# Substitutions in a nanobody designed against phosphoglycerate mutase

The target was 2,3-bisphosphoglycerate-dependent phosphoglycerate mutase.

Target sequence: MTFITLIRHGQTDWNLARRIQGSTDIPLNEKGRADAHRAAANLSVSPHHAIYSSPLLRAKETAEIIAGELGLELAGVVPEVREREFGEGEGMLVSDYIAKYGDWHADVPGAESLHDVGVRAIAALHEIARDSRRRSAPRAESVLVVAHGGVIRSVMDLVSGGTLPREGEIIRNGSAHRFEASPGSLRLLEESLVI

Starting nanobody sequence: EVQLLESGGGLVQPGGSLRLSCAASGFTFSKNSLYWVRQAPGKGPEWVSTISSNRGKTYYADSVKGRFTISRDNSKNTLYLQMNSLRAEDTAVYYCAKYSGPSPDSSGTYRGQGTLVTVSS

This is the structural model for those sequences.
């Protein structure tokens, strides 16, 4: 068994401007760096053993800040937790995207489905958990993974059978979402460690 | 007020067929992707199938591929699930659902009250 905490990267200027942000490599803004420090402070109340990051700059910068505050080194970069590819939706204002396509599950030319994002992300999390168990069994490790809003919601959706996130739940910049990973099982814990 | 009302459930023998319907109101139906989720007695929810808001692209869980067909009629604000070659393991309460929320970081899901499908000899 391994505890995995998925963390949404800190704010970027495209988050602030409400633009669709997929593969475009926008860095953290000042608030985004503050988000990362706050996430680190919240996470410091319990021990963590490794931290991983999406390859995108906003996630790497968030992970580097958290790692520095917690006394960890970045254990690896994980391509399969990169944000959803948005295709023709990339860079659009959210309002224009919704007006044109309707919702986040719309079939947008060149975009991944949220389902496919969740599938690739869950597989990556199981590989991280497997590596953690090889390193530490029978002791359960706590592993941090910095990723993106689309990734976190896709994972929640798949592990819950389409019932999470609940209506009105917000996956904020810097938020943390804790899962219990075992062979063939990934389960969202009802209480977040950091909210 | 968003409303999703499932119907068409019932008792059917293995190998049989059923068509579920979901009447929707309170939102712009054609602008919303819709899905079916099921929950068997004593088990967690299981995603079954999704149909996209635009162009009607469809997705299926491996457990139902080739047997179930999701469809929608935007003129009637109705979602359908055609279930063929039913098996005992398809016994569940079936829920019609929509994805909601104004942004990627604030969306959630909404589902109806469900319709029971029992596959038994």
């Amino acid at each position: 068994m391994t505890f995995i905490t998925l963390i949404r990267h800190g704010q970027t200027d495209w988050n602030l401007a409400r633009r669709i942000q997929g593969s475009t490599d926008i860095p953290l803004n000042e608030k985004g760096r503050a988000d990362a420090h706050r996430a680190a402070a919240n996470l410091s109340v319990s021990p963590h053993h490794a931290i991983y990051s999406s390859p995108l700059l906003r996630a790497k910068e968030t992970a580097e800040i958290i790692a520095g505050e917690l006394g960890l080194e970045l254990a690896g970069v994980v391509p399969e937790v990169r944000e959803r590819e948005f295709g023709e939706g990339e860079g659009m204002l959210v309002s224009d995207y919704i007006a044109k396509y309707g919702d986040w599950h719309a079939d947008v030319p060149g975009a991944e489905s949220l389902h496919d994002v969740g599938v690739r992300a869950i597989a990556a999390l199981h590989e991280i958990a497997r590596d953690s168990r090889r390193r530490s069994a029978p002791r359960a490790e706590s592993v941090l993974v910095v990723a993106h809003g689309g990734v976190i919601r896709s994972v929640m959706d798949l592990v819950s059978g389409g019932t999470l996130p609940r209506e009105g739940e917000i996956i904020r910049n810097g938020s943390a979402h804790r899962f219990e990973a075992s062979p063939g099982s990934l389960r969202l814990l009802e209480e977040s460690l950091v909210i | 007020e968003v409303q999703l009302l499932e119907s068409g459930g019932g008792l059917v023998q293995p190998g049989g067929s059923l068509r579920l319907s979901c009447a929707a109101s309170g939102f712009t139906f054609s602008k919303n992707s819709l899905y079916w989720v099921r929950q068997a007695p004593g088990k967690g929810p299981e995603w079954v199938s999704t149909i996209s808001s635009n162009r009607g692209k469809t997705y299926y869980a491996d457990s139902v591929k080739g047997r179930f067909t999701i469809s929608r009629d935007n003129s009637k604000n109705t979602l359908y699930l055609q279930m063929n070659s039913l098996r005992a393991e398809d016994t569940a309460v079936y829920y019609c659902a929509k994805y909601s929320g104004p942004s990627p970081d604030s969306s959630g899901t909404y589902r109806g009250q469900g319709t029971l499908v029992t596959v038994s000899s």

All structures and binding effects described here were computed and would need to be confirmed by experiment.

## 1. Ser52Pro/Ser100Asp

Ser52Pro/Ser100Asp made predicted binding weaker than that of the starting design, which was kept. Binder Ser52 in CDR2 had grazed target His105 and Asp107, and Ser100 in CDR3 had grazed target Glu167. The mutant could not be placed reliably. Proline may have strained CDR2, or aspartate may have been repelled by the target glutamate.

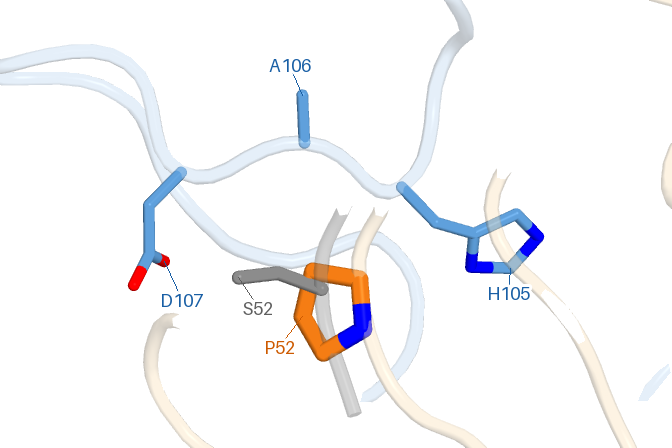
Ser52Pro near target His105, Ala106 and Asp107, with the old side chain gray, the new one orange and target residues blue. Each close-up shows one of several predicted models, with close polar atoms joined by dashes; the text counts only contacts that most of the models share.

## 2. Tyr99Lys/Ser100Arg

Next to the starting design, the Tyr99Lys/Ser100Arg mutant was predicted to bind worse. In CDR3, binder Tyr99 had rested against target His105. No dependable binding mode emerged, but trading that ring for a charged chain may have cost more than arginine could gain near target Glu167.

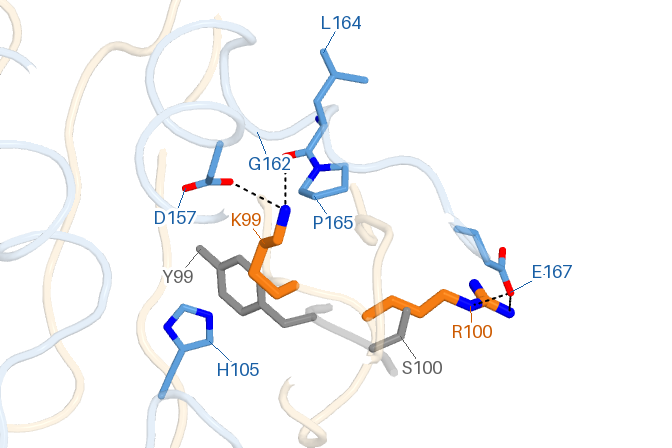
Tyr99Lys/Ser100Arg near target His105, Asp157 and Glu167.

## 3. Tyr59Leu/Ser103Ile/Asp105Ile/Ser107Ile

The binder with Tyr59Leu/Ser103Ile/Asp105Ile/Ser107Ile was a weaker predicted hit than the starting design. Tyr59 in CDR2 had contacted target Ser113. In CDR3, the Ser103 backbone had hydrogen-bonded to target Trp104, Asp105 had formed a salt bridge with target Arg8, and Ser107 had bonded to target Arg153. The mutant's placement was uncertain, but nonpolar isoleucines were probably poor partners for those arginines.

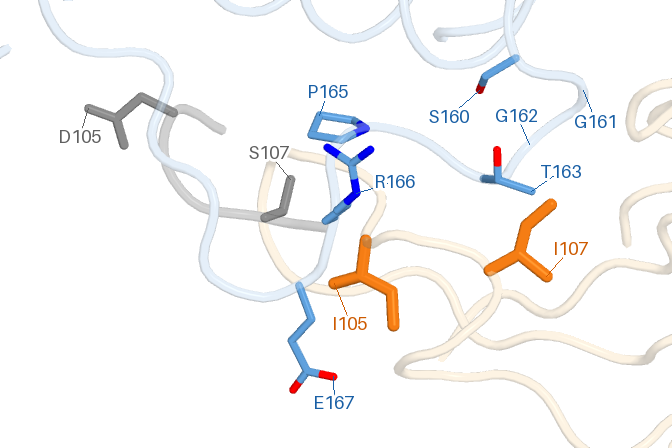
Ser107Ile and Asp105Ile laid onto the earlier design's pose, near target Ser160, Thr163 and Glu167.

## 4. Ser53Thr/Gly108Glu

Adding Ser53Thr/Gly108Glu to the starting design was expected to weaken binding. Binder Ser53 in CDR2 had hydrogen-bonded to the backbone of target Tyr101, while Gly108 in CDR3 had skimmed target Arg153 and Pro165 to Glu167. The new contacts could not be established. Glutamate may have brought an unwelcome charge near target Glu167, or threonine may have crowded CDR2.

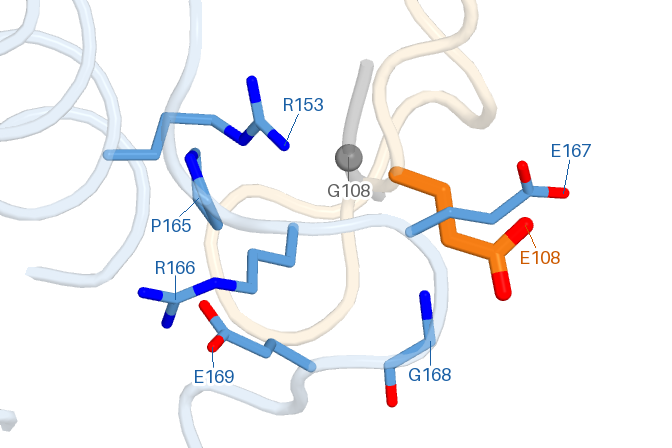
Gly108Glu laid onto the earlier design's pose, near target Arg153, Arg166 and Glu167.

## 5. Tyr99Asn/Pro102Ile/Asp105Trp/Ser107Tyr

Tyr99Asn/Pro102Ile/Asp105Trp/Ser107Tyr left the nanobody a weaker predicted binder, so the starting design stood. These CDR3 substitutions removed the ring against target His105 and put bulky aromatics in place of the polar partners of target Arg8 and Arg153. Binder Pro102 had only brushed target Val94, Ile98 and Trp104. With no trustworthy model of the complex, the loss could not be assigned to any one change.

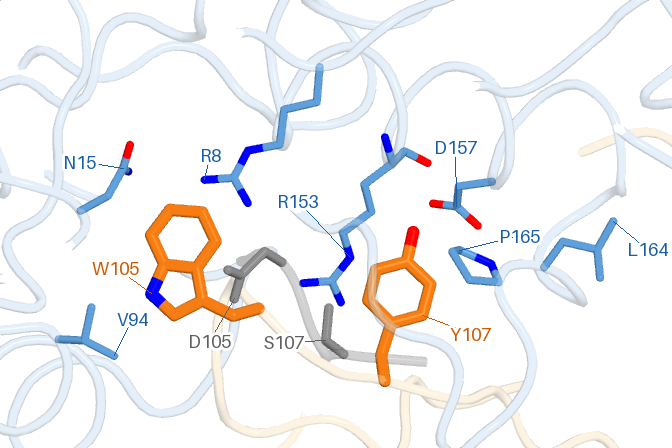
Ser107Tyr and Asp105Trp near target Arg8, Arg153 and Asp157.

## 6. Lys31Arg/Tyr99Leu/Pro102Val/Ser103Asp

Lys31Arg/Tyr99Leu/Pro102Val/Ser103Asp made predicted binding stronger, and the mutant became the best design so far. In CDR1, Arg31 hydrogen-bonded to the backbone of target Ile98 as well as that of Ala99, which lysine had already reached. In CDR3, Leu99 lay against target Trp104 in addition to His105, and Val102 pressed against target Ile98. Binder position 103 exchanged its backbone bond to target Trp104 for a salt bridge with target Arg18.

Elsewhere, binder Tyr35 moved from target Gly162 to His115 and Asp157. Closer nonpolar packing and the new charge pair plausibly helped, although the substitutions were not tested singly.

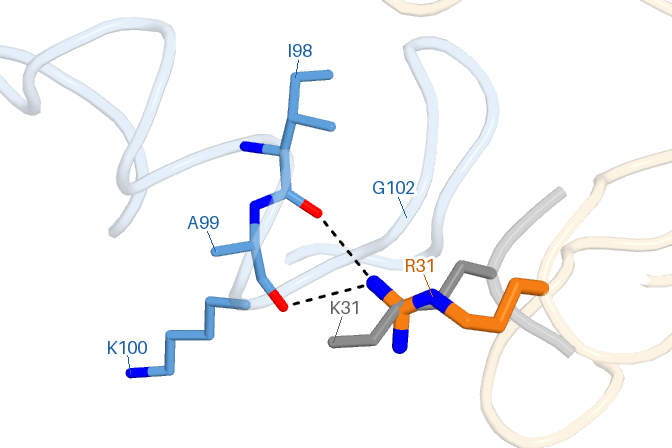
Lys31Arg near target Ile98, Ala99 and Gly102.

## 7. Ser52Asp/Lys57Phe

Next to the best design so far, the Ser52Asp/Lys57Phe mutant was predicted to bind far worse. Both CDR2 residues had lain against target Asp107, and Ser52 also against target Ala106. The mutant had no reliable placement. Adding a negative charge beside the target aspartate while removing a positive one probably spoiled the electrostatic match.

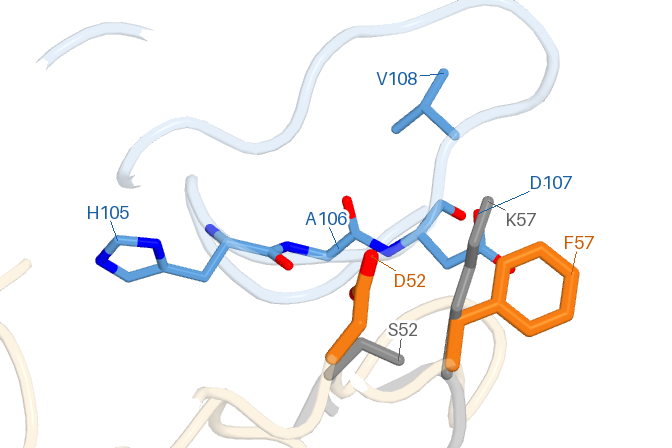
Ser52Asp/Lys57Phe laid onto the earlier design's pose, near target Ala106 and Asp107.

## 8. Arg31Lys/Leu99Tyr

The binder with Arg31Lys/Leu99Tyr was a weaker predicted hit than the best design so far. With these starting residues restored, Lys31 bonded to the backbone of target Ala99 but not Ile98, and Tyr99 contacted target His105 but not Trp104. Binder Tyr35 also returned from target His115 and Asp157 to Gly162. The reversal supported keeping Arg31 and Leu99 as a pair, without showing which mattered more.

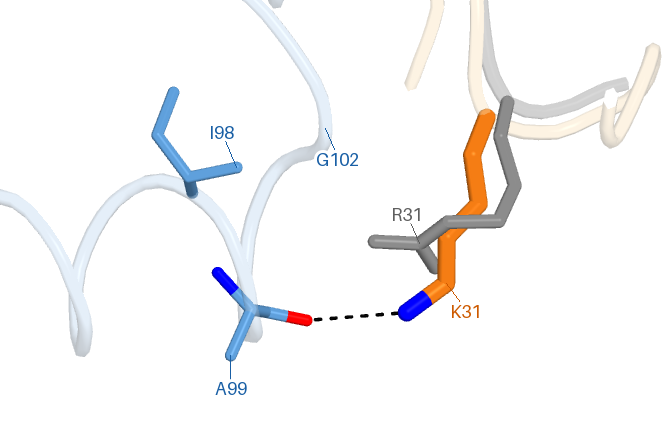
Arg31Lys near target Ile98, Ala99 and Gly102.

## 9. Asn32Phe/Ser53Gly

Adding Asn32Phe/Ser53Gly was expected to make binding much tighter, and both substitutions were carried forward. In CDR1, Asn32 had hardly reached target Asp103, whereas the larger Phe32 rested against it. In CDR2, Gly53 gave up serine's bond to the backbone of target Tyr101 and made no lasting contact. The ring may have filled a gap, and glycine may have let CDR2 relax, but the contacts alone did not explain so large a gain.

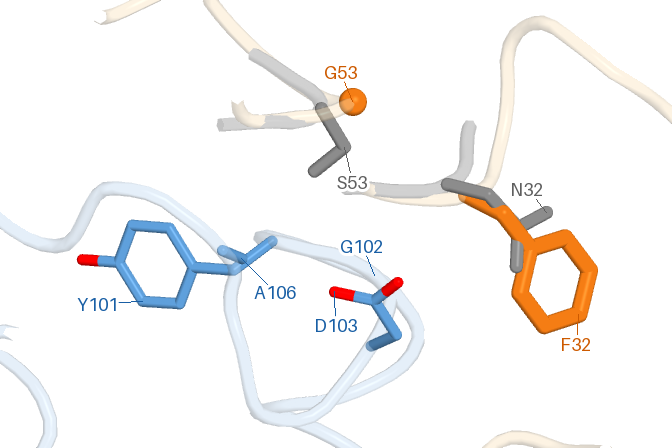
Asn32Phe/Ser53Gly near target Tyr101, Asp103 and Ala106.

## 10. Asn54Lys/Leu99Arg/Ser107Thr/Thr109Val

Asn54Lys/Leu99Arg/Ser107Thr/Thr109Val left the nanobody a far weaker predicted binder than mutant 9. Asn54 in CDR2 had hydrogen-bonded to the backbone of target Asp107. In CDR3, Leu99 had nestled against target Asp103, Trp104 and His105, the Ser107 backbone had bonded to target Arg153, and Thr109 to the backbone of target Leu164. No clear binding mode remained. Possible causes included a charge at the closely packed position 99 and the loss of the hydroxyl at 109.

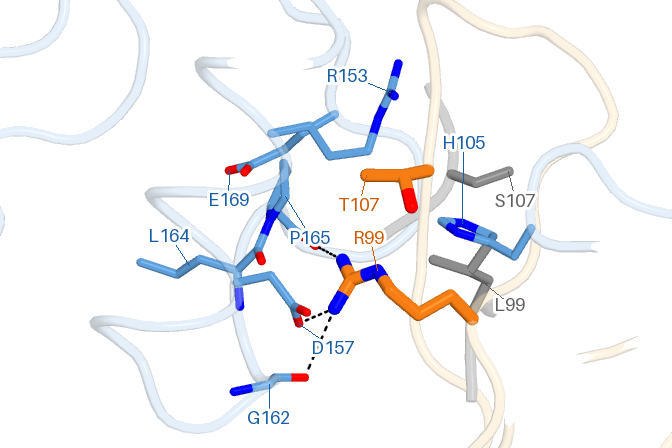
Leu99Arg and Ser107Thr near target His105, Arg153 and Asp157.

## 11. Arg31Thr/Asn54Phe/Arg55His/Ser100Asn

Arg31Thr/Asn54Phe/Arg55His/Ser100Asn made predicted binding much weaker. In the best design so far, binder Arg31 made only glancing contacts, but Asn54 bonded to the backbone of target Asp107, Arg55 formed a salt bridge with that aspartate, and Ser100 bonded to target Glu167. The mutant could not be positioned with confidence. Phenylalanine lacks a polar side chain and histidine is mostly neutral, so CDR2 probably lost its hold on the aspartate.

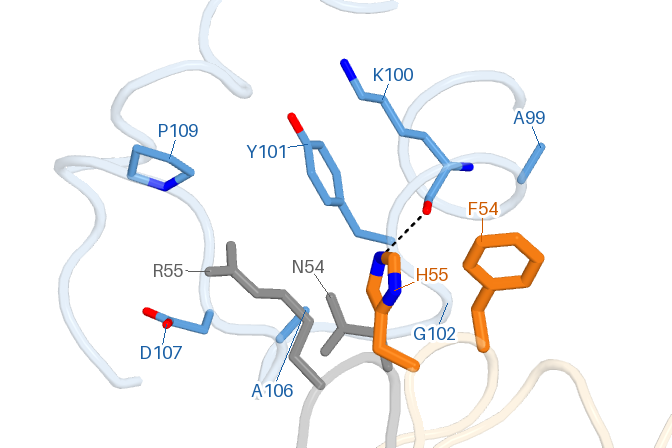
Asn54Phe and Arg55His near target Tyr101, Ala106 and Asp107.

## 12. Asn54Ile/Thr109Gln

Next to the best design so far, the Asn54Ile/Thr109Gln mutant was computed to bind far worse. Binder Asn54 and Thr109 had both hydrogen-bonded to the target backbone, at Asp107 and Leu164 respectively. The new geometry was uncertain, but an isoleucine side chain cannot make such a bond, and glutamine may have been too long to replace threonine.

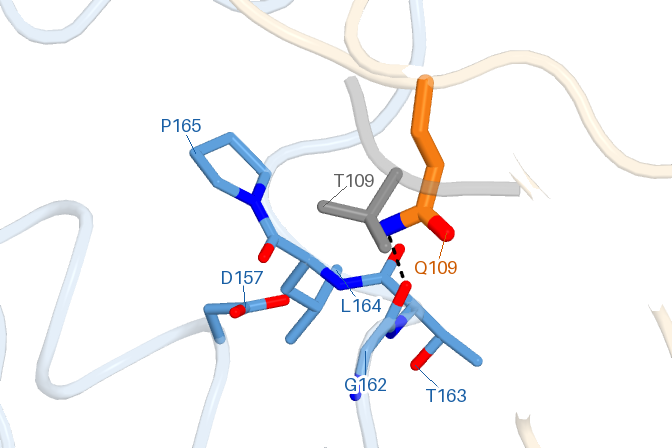
Thr109Gln near target Gly162, Leu164 and Pro165.

## 13. Asp105Gln/Thr109Phe

The binder with Asp105Gln/Thr109Phe was a much weaker predicted hit, and mutant 9 remained the best design so far. Binder Asp105 by then formed a salt bridge with target Arg18, while Thr109 fitted along the target loop from Gly162 to Pro165. No reliable complex was obtained. Removing the charge, or putting a large ring in place of a small hydroxyl-bearing side chain, could have accounted for the loss.

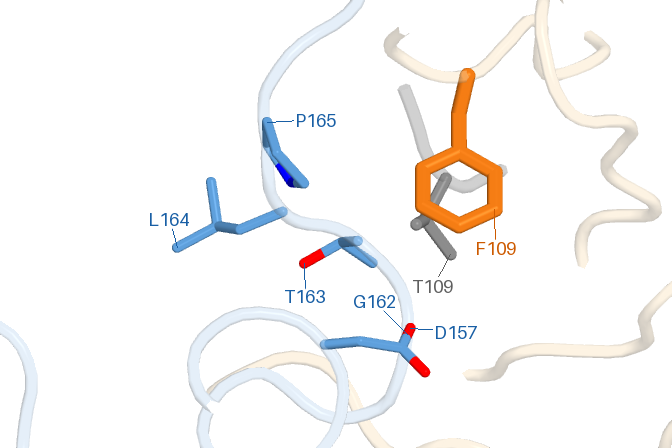
Thr109Phe near target Gly162, Leu164 and Pro165.

## 14. Ser106Arg/Gly108Thr

Adding Ser106Arg/Gly108Thr was expected to tighten binding greatly, and the mutant became the best design so far. In CDR3, the backbones of Ser106 and Gly108 had hydrogen-bonded to target Gly168 and Glu167 respectively. Afterwards, Arg106 only grazed target Arg153, and Thr108 had no persistent partner.

The nanobody instead shifted on the target. The backbone of binder Arg31 paired with that of target Asp107, and Phe32 gained contact with target His105 and Ala106, while binder Ser33 lost its bonds to target Asp103 and its packing against His105. The gain therefore seemed to come from the new orientation more than from direct contacts of either new side chain.

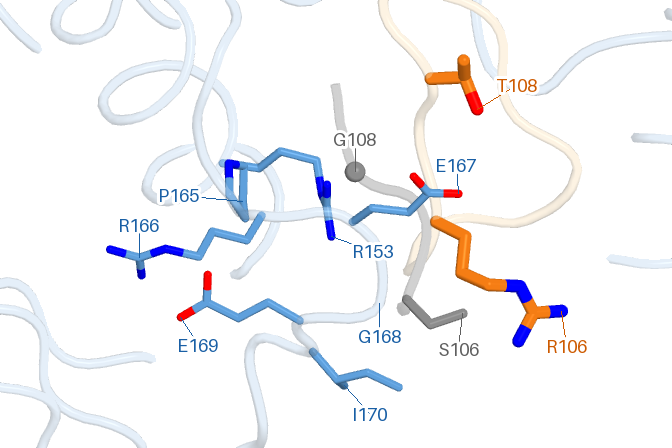
Ser106Arg/Gly108Thr with target Arg153, Glu167 and Gly168.

## 15. Asp105Tyr/Ser107Gln

Asp105Tyr/Ser107Gln left the nanobody a far weaker predicted binder and was not kept. In CDR3, Asp105 had formed a salt bridge with target Arg18 and contacted target Arg153 and Ile170, while Ser107 had hydrogen-bonded to target His105. The mutant's placement was unresolved. Loss of the negative charge was a likely cause, and the larger side chains may also have crowded the interface.

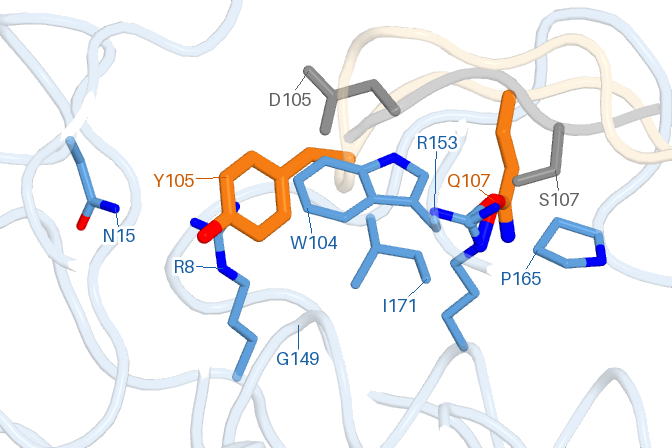
Asp105Tyr/Ser107Gln near target Arg8, Trp104 and Arg153.

## The resulting design and what the target favored

Mutant 14 was the best overall, with far stronger predicted binding than the starting design and a confidently modelled interface. It carried Lys31Arg/Asn32Phe/Ser53Gly/Tyr99Leu/Pro102Val/Ser103Asp/Ser106Arg/Gly108Thr.

Final sequence: EVQLLESGGGLVQPGGSLRLSCAASGFTFSRFSLYWVRQAPGKGPEWVSTISGNRGKTYYADSVKGRFTISRDNSKNTLYLQMNSLRAEDTAVYYCAKLSGVDPDRSTTYRGQGTLVTVSS

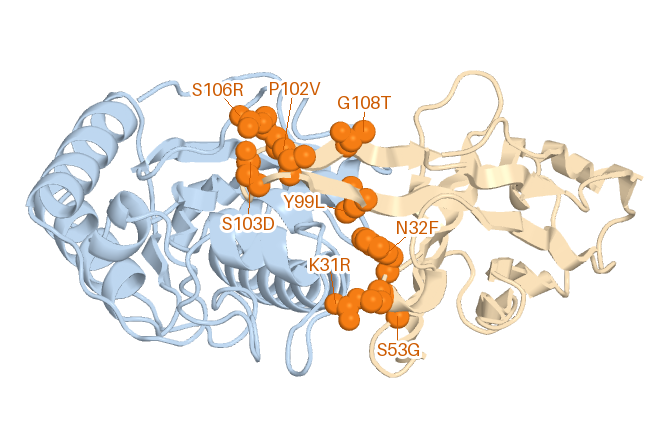
The whole final complex, with the target pale blue, the binder pale orange and side chains that differ from the start as orange spheres.

The predictions favored nonpolar side chains around target Trp104 and His105: an aromatic ring at binder position 32, leucine at 99 and the original proline at 104. Nearby, the binder backbone at Arg31, Gly53 and Asn54 held target Asp107, and Ser100 and Gly101 bonded to target Asp103. Binder Tyr35, Thr50 and Tyr59 met the target helix at His115 and Asp116, while framework Val37, Pro45 and Trp47 covered target Leu158, Gly161 and Thr163.

The predictions also favored an acidic residue at binder position 105, facing target Arg18, and small polar residues at 54, 100, 107 and 109. They disfavored lysine, arginine or asparagine at 99, proline or aspartate at 52, and larger or nonpolar replacements for those small polar residues. Because every mutant combined substitutions and the binding orientation shifted, these preferences remained inferences for any single position.